Researcher: How does a small protein grip a site where acidic and basic side chains mingle with hydrophobic groups and exposed backbone? The target is a YkgJ family cysteine cluster protein from Actinoallomurus.

Target sequence: MNGTAVNAAGCADCGGKCCREYQVGVTVRDVRVLAEGTAMRPSDFIRLLNTKKEGFRLRPDGPAKKLYLQRSAEDTGCVFLMEIASGRARCGVYAHRPLVCSTFPMSIQRGVVTLREDTVCGPDSWNLAAMDLPACRRELTHDDAARAEHREIIRAWNKRVDASGREASPQELYDYLMSYPLEATPQAHTEST

Starting 63-residue minibinder: PRRLRLRPRRRRPPLDGDDGDIDEADAVAAANERAADASYEEAMRVAREVSRELGDPYELELV

Co-folded model of the target and the binder:
């Protein structure tokens, strides 16, 4: 499969707008892809942020946490954003981007791919008619599955924390995530598409 | 003396569009209760903790 991302046309001259302006939440599968692709440890690029929703707990009555990419030390953007001359930037892990990044600014509902409104890129910056919509749908569907998988992993981890009653470290969580038995990534790509 | 409160320096929403994902409002309210009668050093510790937990920088203001 060629490595061209479904959103590549919109990112060609971008200064890293989404990398700078958003908190990038990731799934466990995204963490595995990044760690394996870069040979970095999750502690090098992940931080835990509080969430109102279902999330990892480090102690039985502790706040729920979700996985987010770290930002640069100067808080200028995602830890992986590389500054280039003339104010341009590129993602230093482009081939291994989290699915939320590689499908931005698209979303899918009941099989229909749409452009999200009110993003930093504005709706006029994108043209769905010019995009490979079947590929977008596949990637967005893959992201939905990874999110469901992520929620199951949260539940499995939290049961361990509740059963032990002890506070776990972030490193203990990361080790669990890296060893969790994920389904094999499909290697098949449809020859007709 | 006046009371200290936390304010976000700027906010960055989740990339996936889930605006309710980050637990800000209750965390900030609880932090402000702790900071209101705290020393400056304690309030700064609270501000750093909240910034870390919410992912955006918070700073103290005198009110």
């Amino acid at each position: 499969m060629n490595g061209t991302a479904v959103n590549a046309a919109g990112c060609a001259d971008c200064g890293g707008k989404c990398c700078r302006e958003y908190q990038v939440g990731v799934t466990v599968r995204d963490v595995r892809v990044l760690a394996e692709g870069t040979a970095m440890r999750p502690s090098d690029f992940i931080r835990l942020l509080n969430t109102k929703k279902e999330g990892f707990r480090l102690r039985p009555d502790g706040p729920a946490k979700k996985l987010y990419l770290q930002r640069s030390a100067e808080d200028t953007g995602c830890v992986f954003l590389m500054e280039i001359a003339s104010g341009r930037a590129r993602c230093g892990v482009y081939a291994h981007r989290p699915l939320v990044c590689s499908t931005f600014p698209m979303s899918i509902q009941r099989g229909v791919v749409t452009l999200r409104e009110d993003t930093v890129c504005g709706p006029d910056s994108w043209n769905l008619a010019a995009m490979d919509l079947p590929a977008c749908r596949r990637e967005l569907t893959h992201d939905d599955a990874a999110r469901a998988e992520h929620r199951e992993i949260i539940r499995a981890w939290n049961k361990r924390v509740d059963a032990s009653g002890r506070e776990a470290s972030p490193q203990e969580l990361y080790d669990y995530l890296m060893s969790y038995p994920l389904e094999a990534t499909p290697q098949a790509h449809t020859e007709s598409t | 003396p006046r009371r200290l409160r936390l304010r976000p320096r700027r906010r960055r929403p989740p990339l996936d569009g889930d605006d309710g994902d980050i637990d800000e409002a209750d965390a900030v309210a609880a932090a402000n209760e702790r900071a209101a009668d705290a020393s400056y050093e304690e309030a700064m510790r609270v501000a750093r903790e909240v910034s870390r937990e919410l992912g955006d920088p918070y700073e103290l203001e005198l009110v």

Modeller: Every structure and outcome here is computed, with binding judged from predicted complexes rather than measured. Each candidate is compared with the template, the best design so far.

Researcher: What do the mutations P13G, S51E and E53Y do?

Modeller: Together they are predicted to be damaging. They free a loop from proline's constraint and relocate a negative charge in helix 2. Neither design docks convincingly, so contacts cannot explain the result.

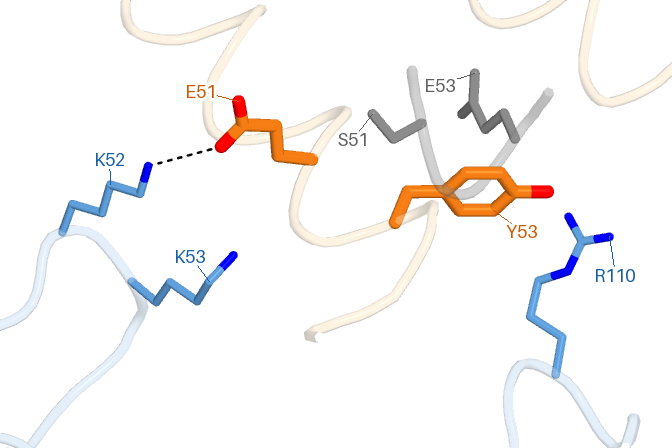
E53Y and S51E with target K52, K53 and R110, showing old side chains in gray, new ones in orange and target residues in blue. These views use one predicted model apiece and draw its polar contacts as dashes; the text counts only contacts that most of the models share.

Researcher: And D16N with D56L?

Modeller: The pair is predicted to be tolerated, without gain. Removing two loop charges leaves the binder's placement uncertain, and the template stays.

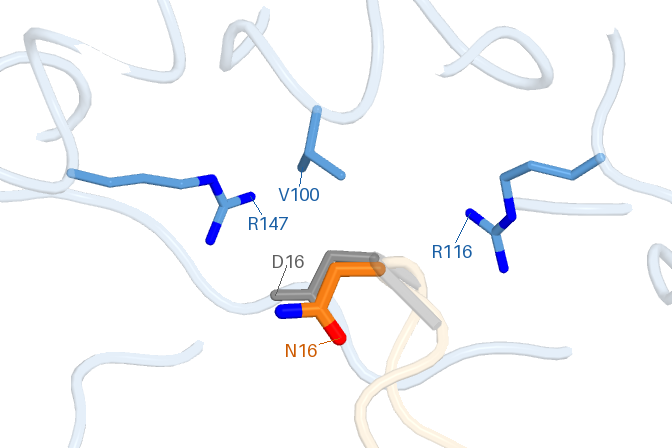
D16N with target V100, R116 and R147.

Researcher: What about R12H and G55P?

Modeller: The modelled interface deteriorates. One loop loses a long cation and another its flexible glycine, but there is no reliable complex to interpret.

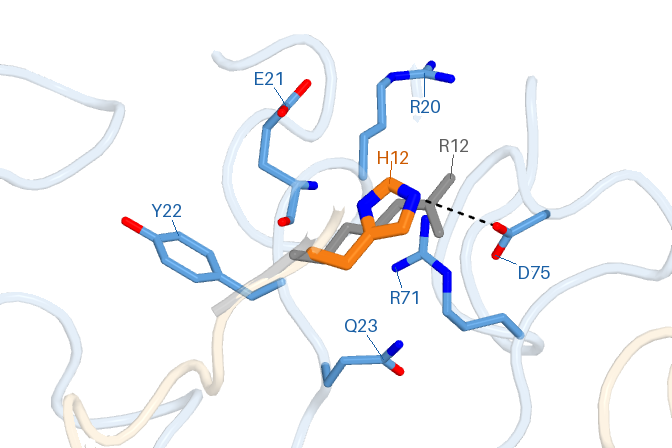
R12H with target E21, Q23, R71 and D75.

Researcher: L54V?

Modeller: The prediction hardly changes. Shortening this hydrophobic side chain in helix 2 leaves docking unresolved, so leucine stays.

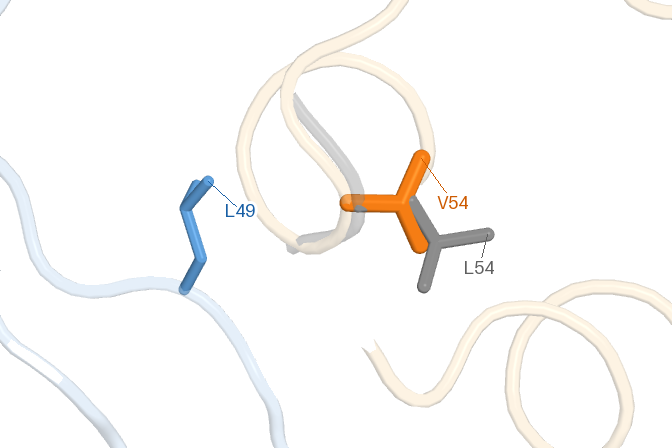
L54V with target L49.

Researcher: How does R12E fare?

Modeller: This charge reversal in the loop is predicted to be damaging. Again, no trustworthy contacts reveal why.

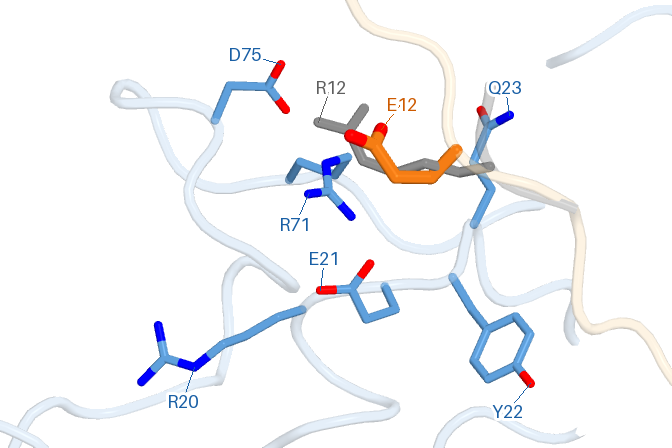
R12E with target E21, Q23, R71 and D75.

Researcher: And G17Y?

Modeller: The modelled interface improves, and this candidate becomes the template. The binder now has a credible placement, its loop tyrosine lying against target V26, T27, K66, R147 and H150. Its side chain hydrogen-bonds to H150 and its backbone to R147. Added surface and reduced flexibility may both help settle the loop.

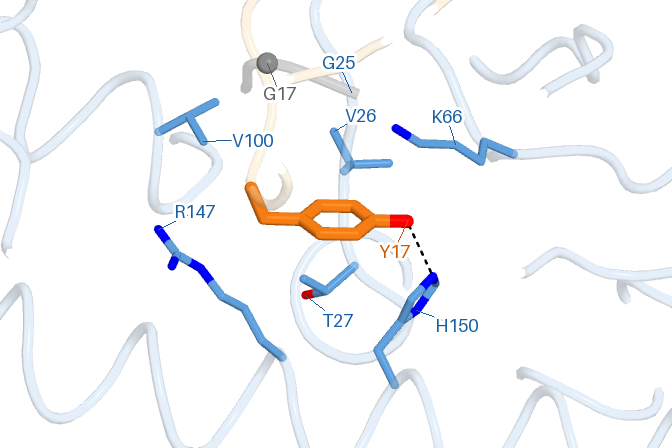
G17Y with target V26, T27, K66, R147 and H150.

Researcher: What follows from R12N, Y17Q and G55E?

Modeller: The modelled interface deteriorates sharply, and docking becomes uncertain. In the template, binder R12 forms a salt bridge with target D75, binder Y17 supplies ring packing, and the backbone of binder G55 hydrogen-bonds to target Q23. Disturbing any of these could be responsible.

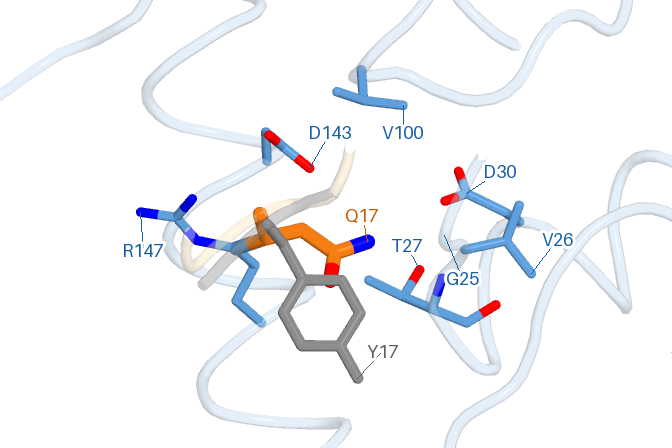
Y17Q with target V26, T27 and R147.

Researcher: What about D18R?

Modeller: It is predicted to be severely damaging. The loop aspartate pairs with target K66 and makes a backbone hydrogen bond to target K53, whereas the arginine candidate has no dependable placement. This particular template probably relies on that charge pair.

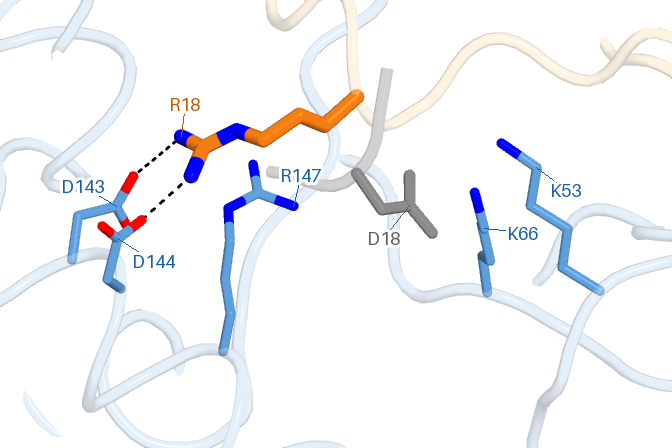
D18R with target K53, K66, D143, D144 and R147.

Researcher: And D26E with E53Y?

Modeller: They are predicted to be advantageous, and both are kept. In helix 1, the longer glutamate hydrogen-bonds to target N50, which aspartate only grazes. In helix 2, tyrosine turns marginal contacts into packing against target L49, a side-chain hydrogen bond to the backbone of target L48, and a bond from its own backbone to target R47. Binder R52 also gains contacts with target S72 and A73. Either mutation could drive the gain.

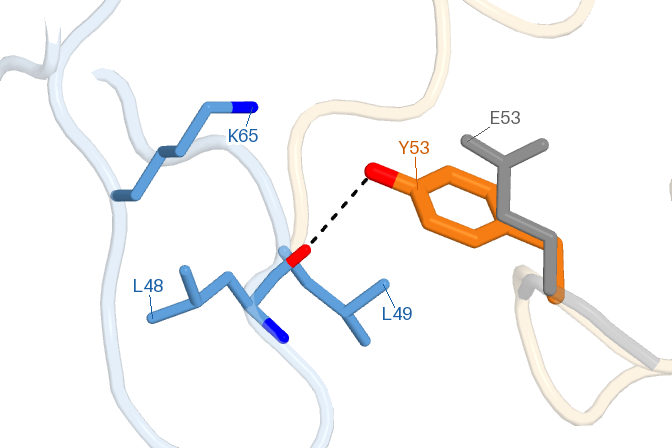
E53Y with target L48, L49 and K65.

Researcher: What does Y17P do?

Modeller: The modelled interface improves, so proline enters the template. It trades tyrosine's contacts for packing against target R116. Nearby, binder L15 gives up its backbone pairing with target G25 and its packing against R116, but settles against target V24 and C101 and bonds to R116 through its backbone. Proline's rigidity plausibly favors a loop shape that seats this leucine better.

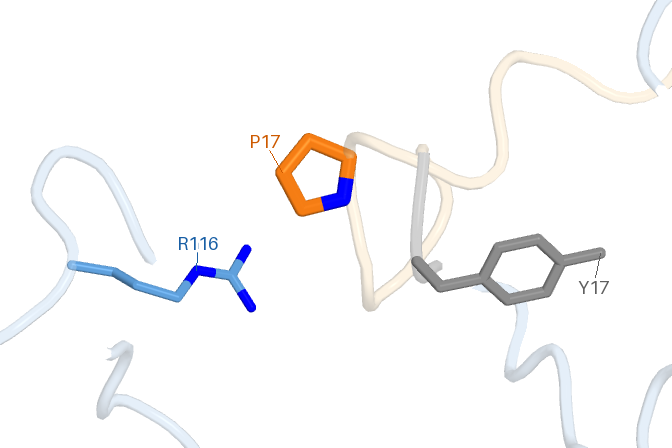
Y17P with target R116, the old binder laid onto the new pose.

Researcher: How about P14S, D18R and D56N?

Modeller: The combination is predicted to be advantageous and is carried forward. Serine hydrogen-bonds to target Y68, where proline only brushes target Y22 and Q23. Binder D18 scarcely touches the target in the outgoing template, while arginine forms salt bridges with target D143 and D144, despite lying against the positive target R147. Binder position 56 keeps its hydrogen bond to target Q23. D18R may fare differently now because there is no K66 salt bridge for it to sacrifice, though its contribution is not isolated.

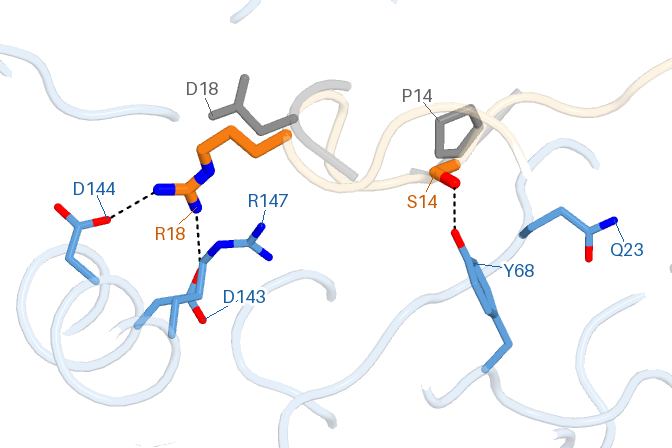
D18R and P14S with target Q23, Y68, D143, D144 and R147.

Researcher: And R18A?

Modeller: The modelled interface deteriorates greatly, leaving no convincing placement. Alanine cannot pair with target D143 and D144, which suggests that those salt bridges matter when nothing replaces them.

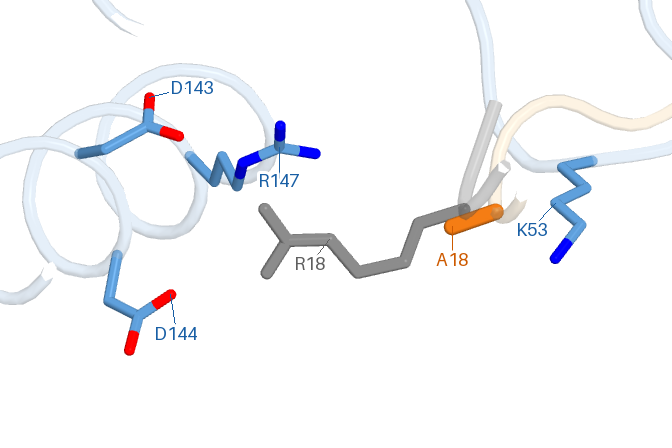
R18A with target K53, D143, D144 and R147.

Researcher: What happens with Y53F and L54I?

Modeller: These helix 2 mutations are predicted to be very damaging, and docking becomes unreliable. Phenylalanine lacks the hydroxyl that bonds to target L48. Beta-branched isoleucine might distort the binder backbone where it bonds to target Q23 and R47. The two effects cannot be separated.

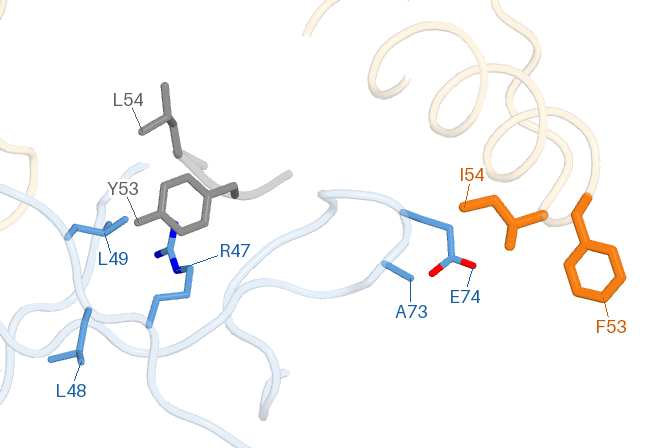
Y53F and L54I with target R47, L48, L49 and A73.

Researcher: And S14F with R18D?

Modeller: They are predicted to be tolerated, with little net change, so the template stands. Aspartate loses the salt bridges to target D143 and D144, and binder R12 loses its own to target D75. However, phenylalanine replaces serine's hydrogen bond with packing against target Q23 and Y68, while binder D19 and D21 gain hydrogen bonds to target Y68 and T51, respectively. These gains may offset the losses.

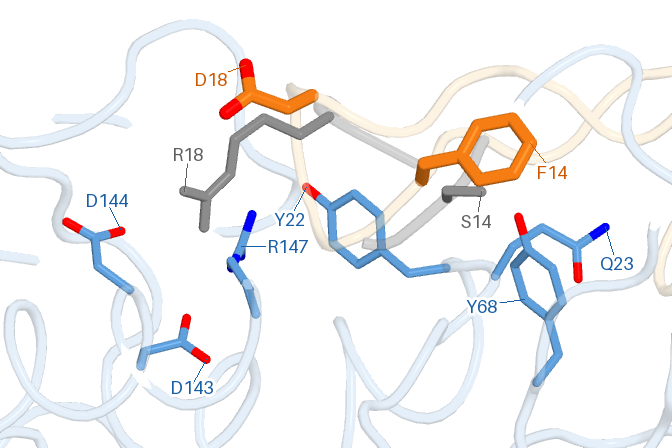
S14F and R18D with target Q23, Y68, D143, D144 and R147.

Researcher: How does D23E fare?

Modeller: The modelled interface deteriorates. This loop residue keeps its backbone pairing with target N50 and its packing along target N50, T51 and K52, even adding a salt bridge to K52. Elsewhere, binder N56 loses its hydrogen bond to target Q23, which may outweigh the new charge pair.

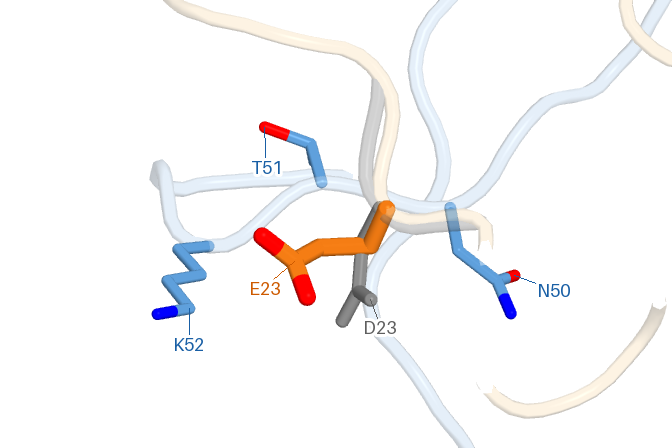
D23E with target N50, T51 and K52.

Researcher: And I22H?

Modeller: It is predicted to be damaging. The loop isoleucine nestles against target Q23, L49 and Y68. Histidine adds a hydrogen bond to Q23 but loses Y68, and binder D23 loses contact with target T51. A branched hydrophobic side chain seems to fit this patch better than a polar ring.

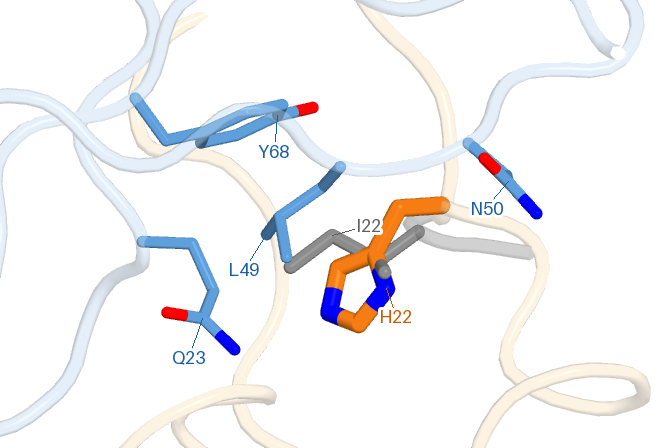
I22H with target Q23, L49, N50 and Y68.

Researcher: Which design is best overall?

Modeller: The one carrying P14S, G17P, D18R, D26E, E53Y and D56N relative to the start. Its interface is confidently modelled and predicted to be far better.

Final sequence: PRRLRLRPRRRRPSLDPRDGDIDEAEAVAAANERAADASYEEAMRVAREVSRYLGNPYELELV

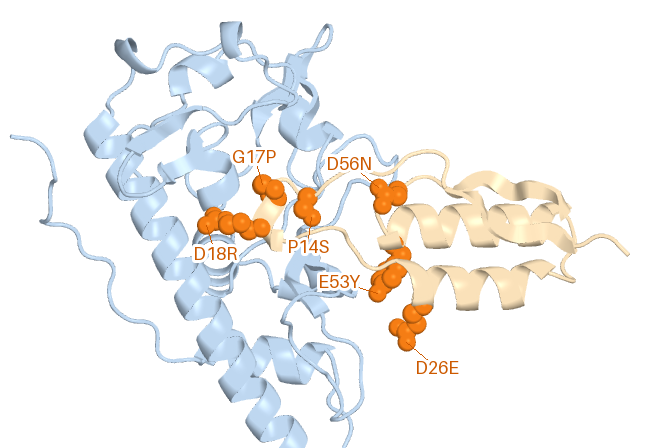
The final complex, with the target pale blue, the binder pale orange and side chains that differ from the start as orange spheres.

Researcher: What does this target want from a binder?

Modeller: The predictions favor a long loop that combines backbone pairing with hydrophobic anchors. Binder P13 and L15 pair with the backbone of target Q23, and binder D23 with that of target N50. Binder L15 sits among target Y22, V24, V100, C101 and F104, apparently helped by proline at 17, while binder I22 covers target L49 and Y68.

Around these anchors, they favor complementary charges: binder R10 against target E21, R12 against target D75, R18 against target D143 and D144, and the binder's D16 and D19 against the basic patch of target K66 and R147. Binder S14, E26, Y53 and N56 supply side-chain hydrogen bonds, although their individual contributions are unresolved.

The predictions argue against trimming binder R18 to alanine, putting histidine at 22, lengthening D23, or combining Y53F with L54I. They also favor judging each mutation in context, since arginine at 18 is damaging in one template and useful in another, and a new bond can come at the cost of contacts elsewhere.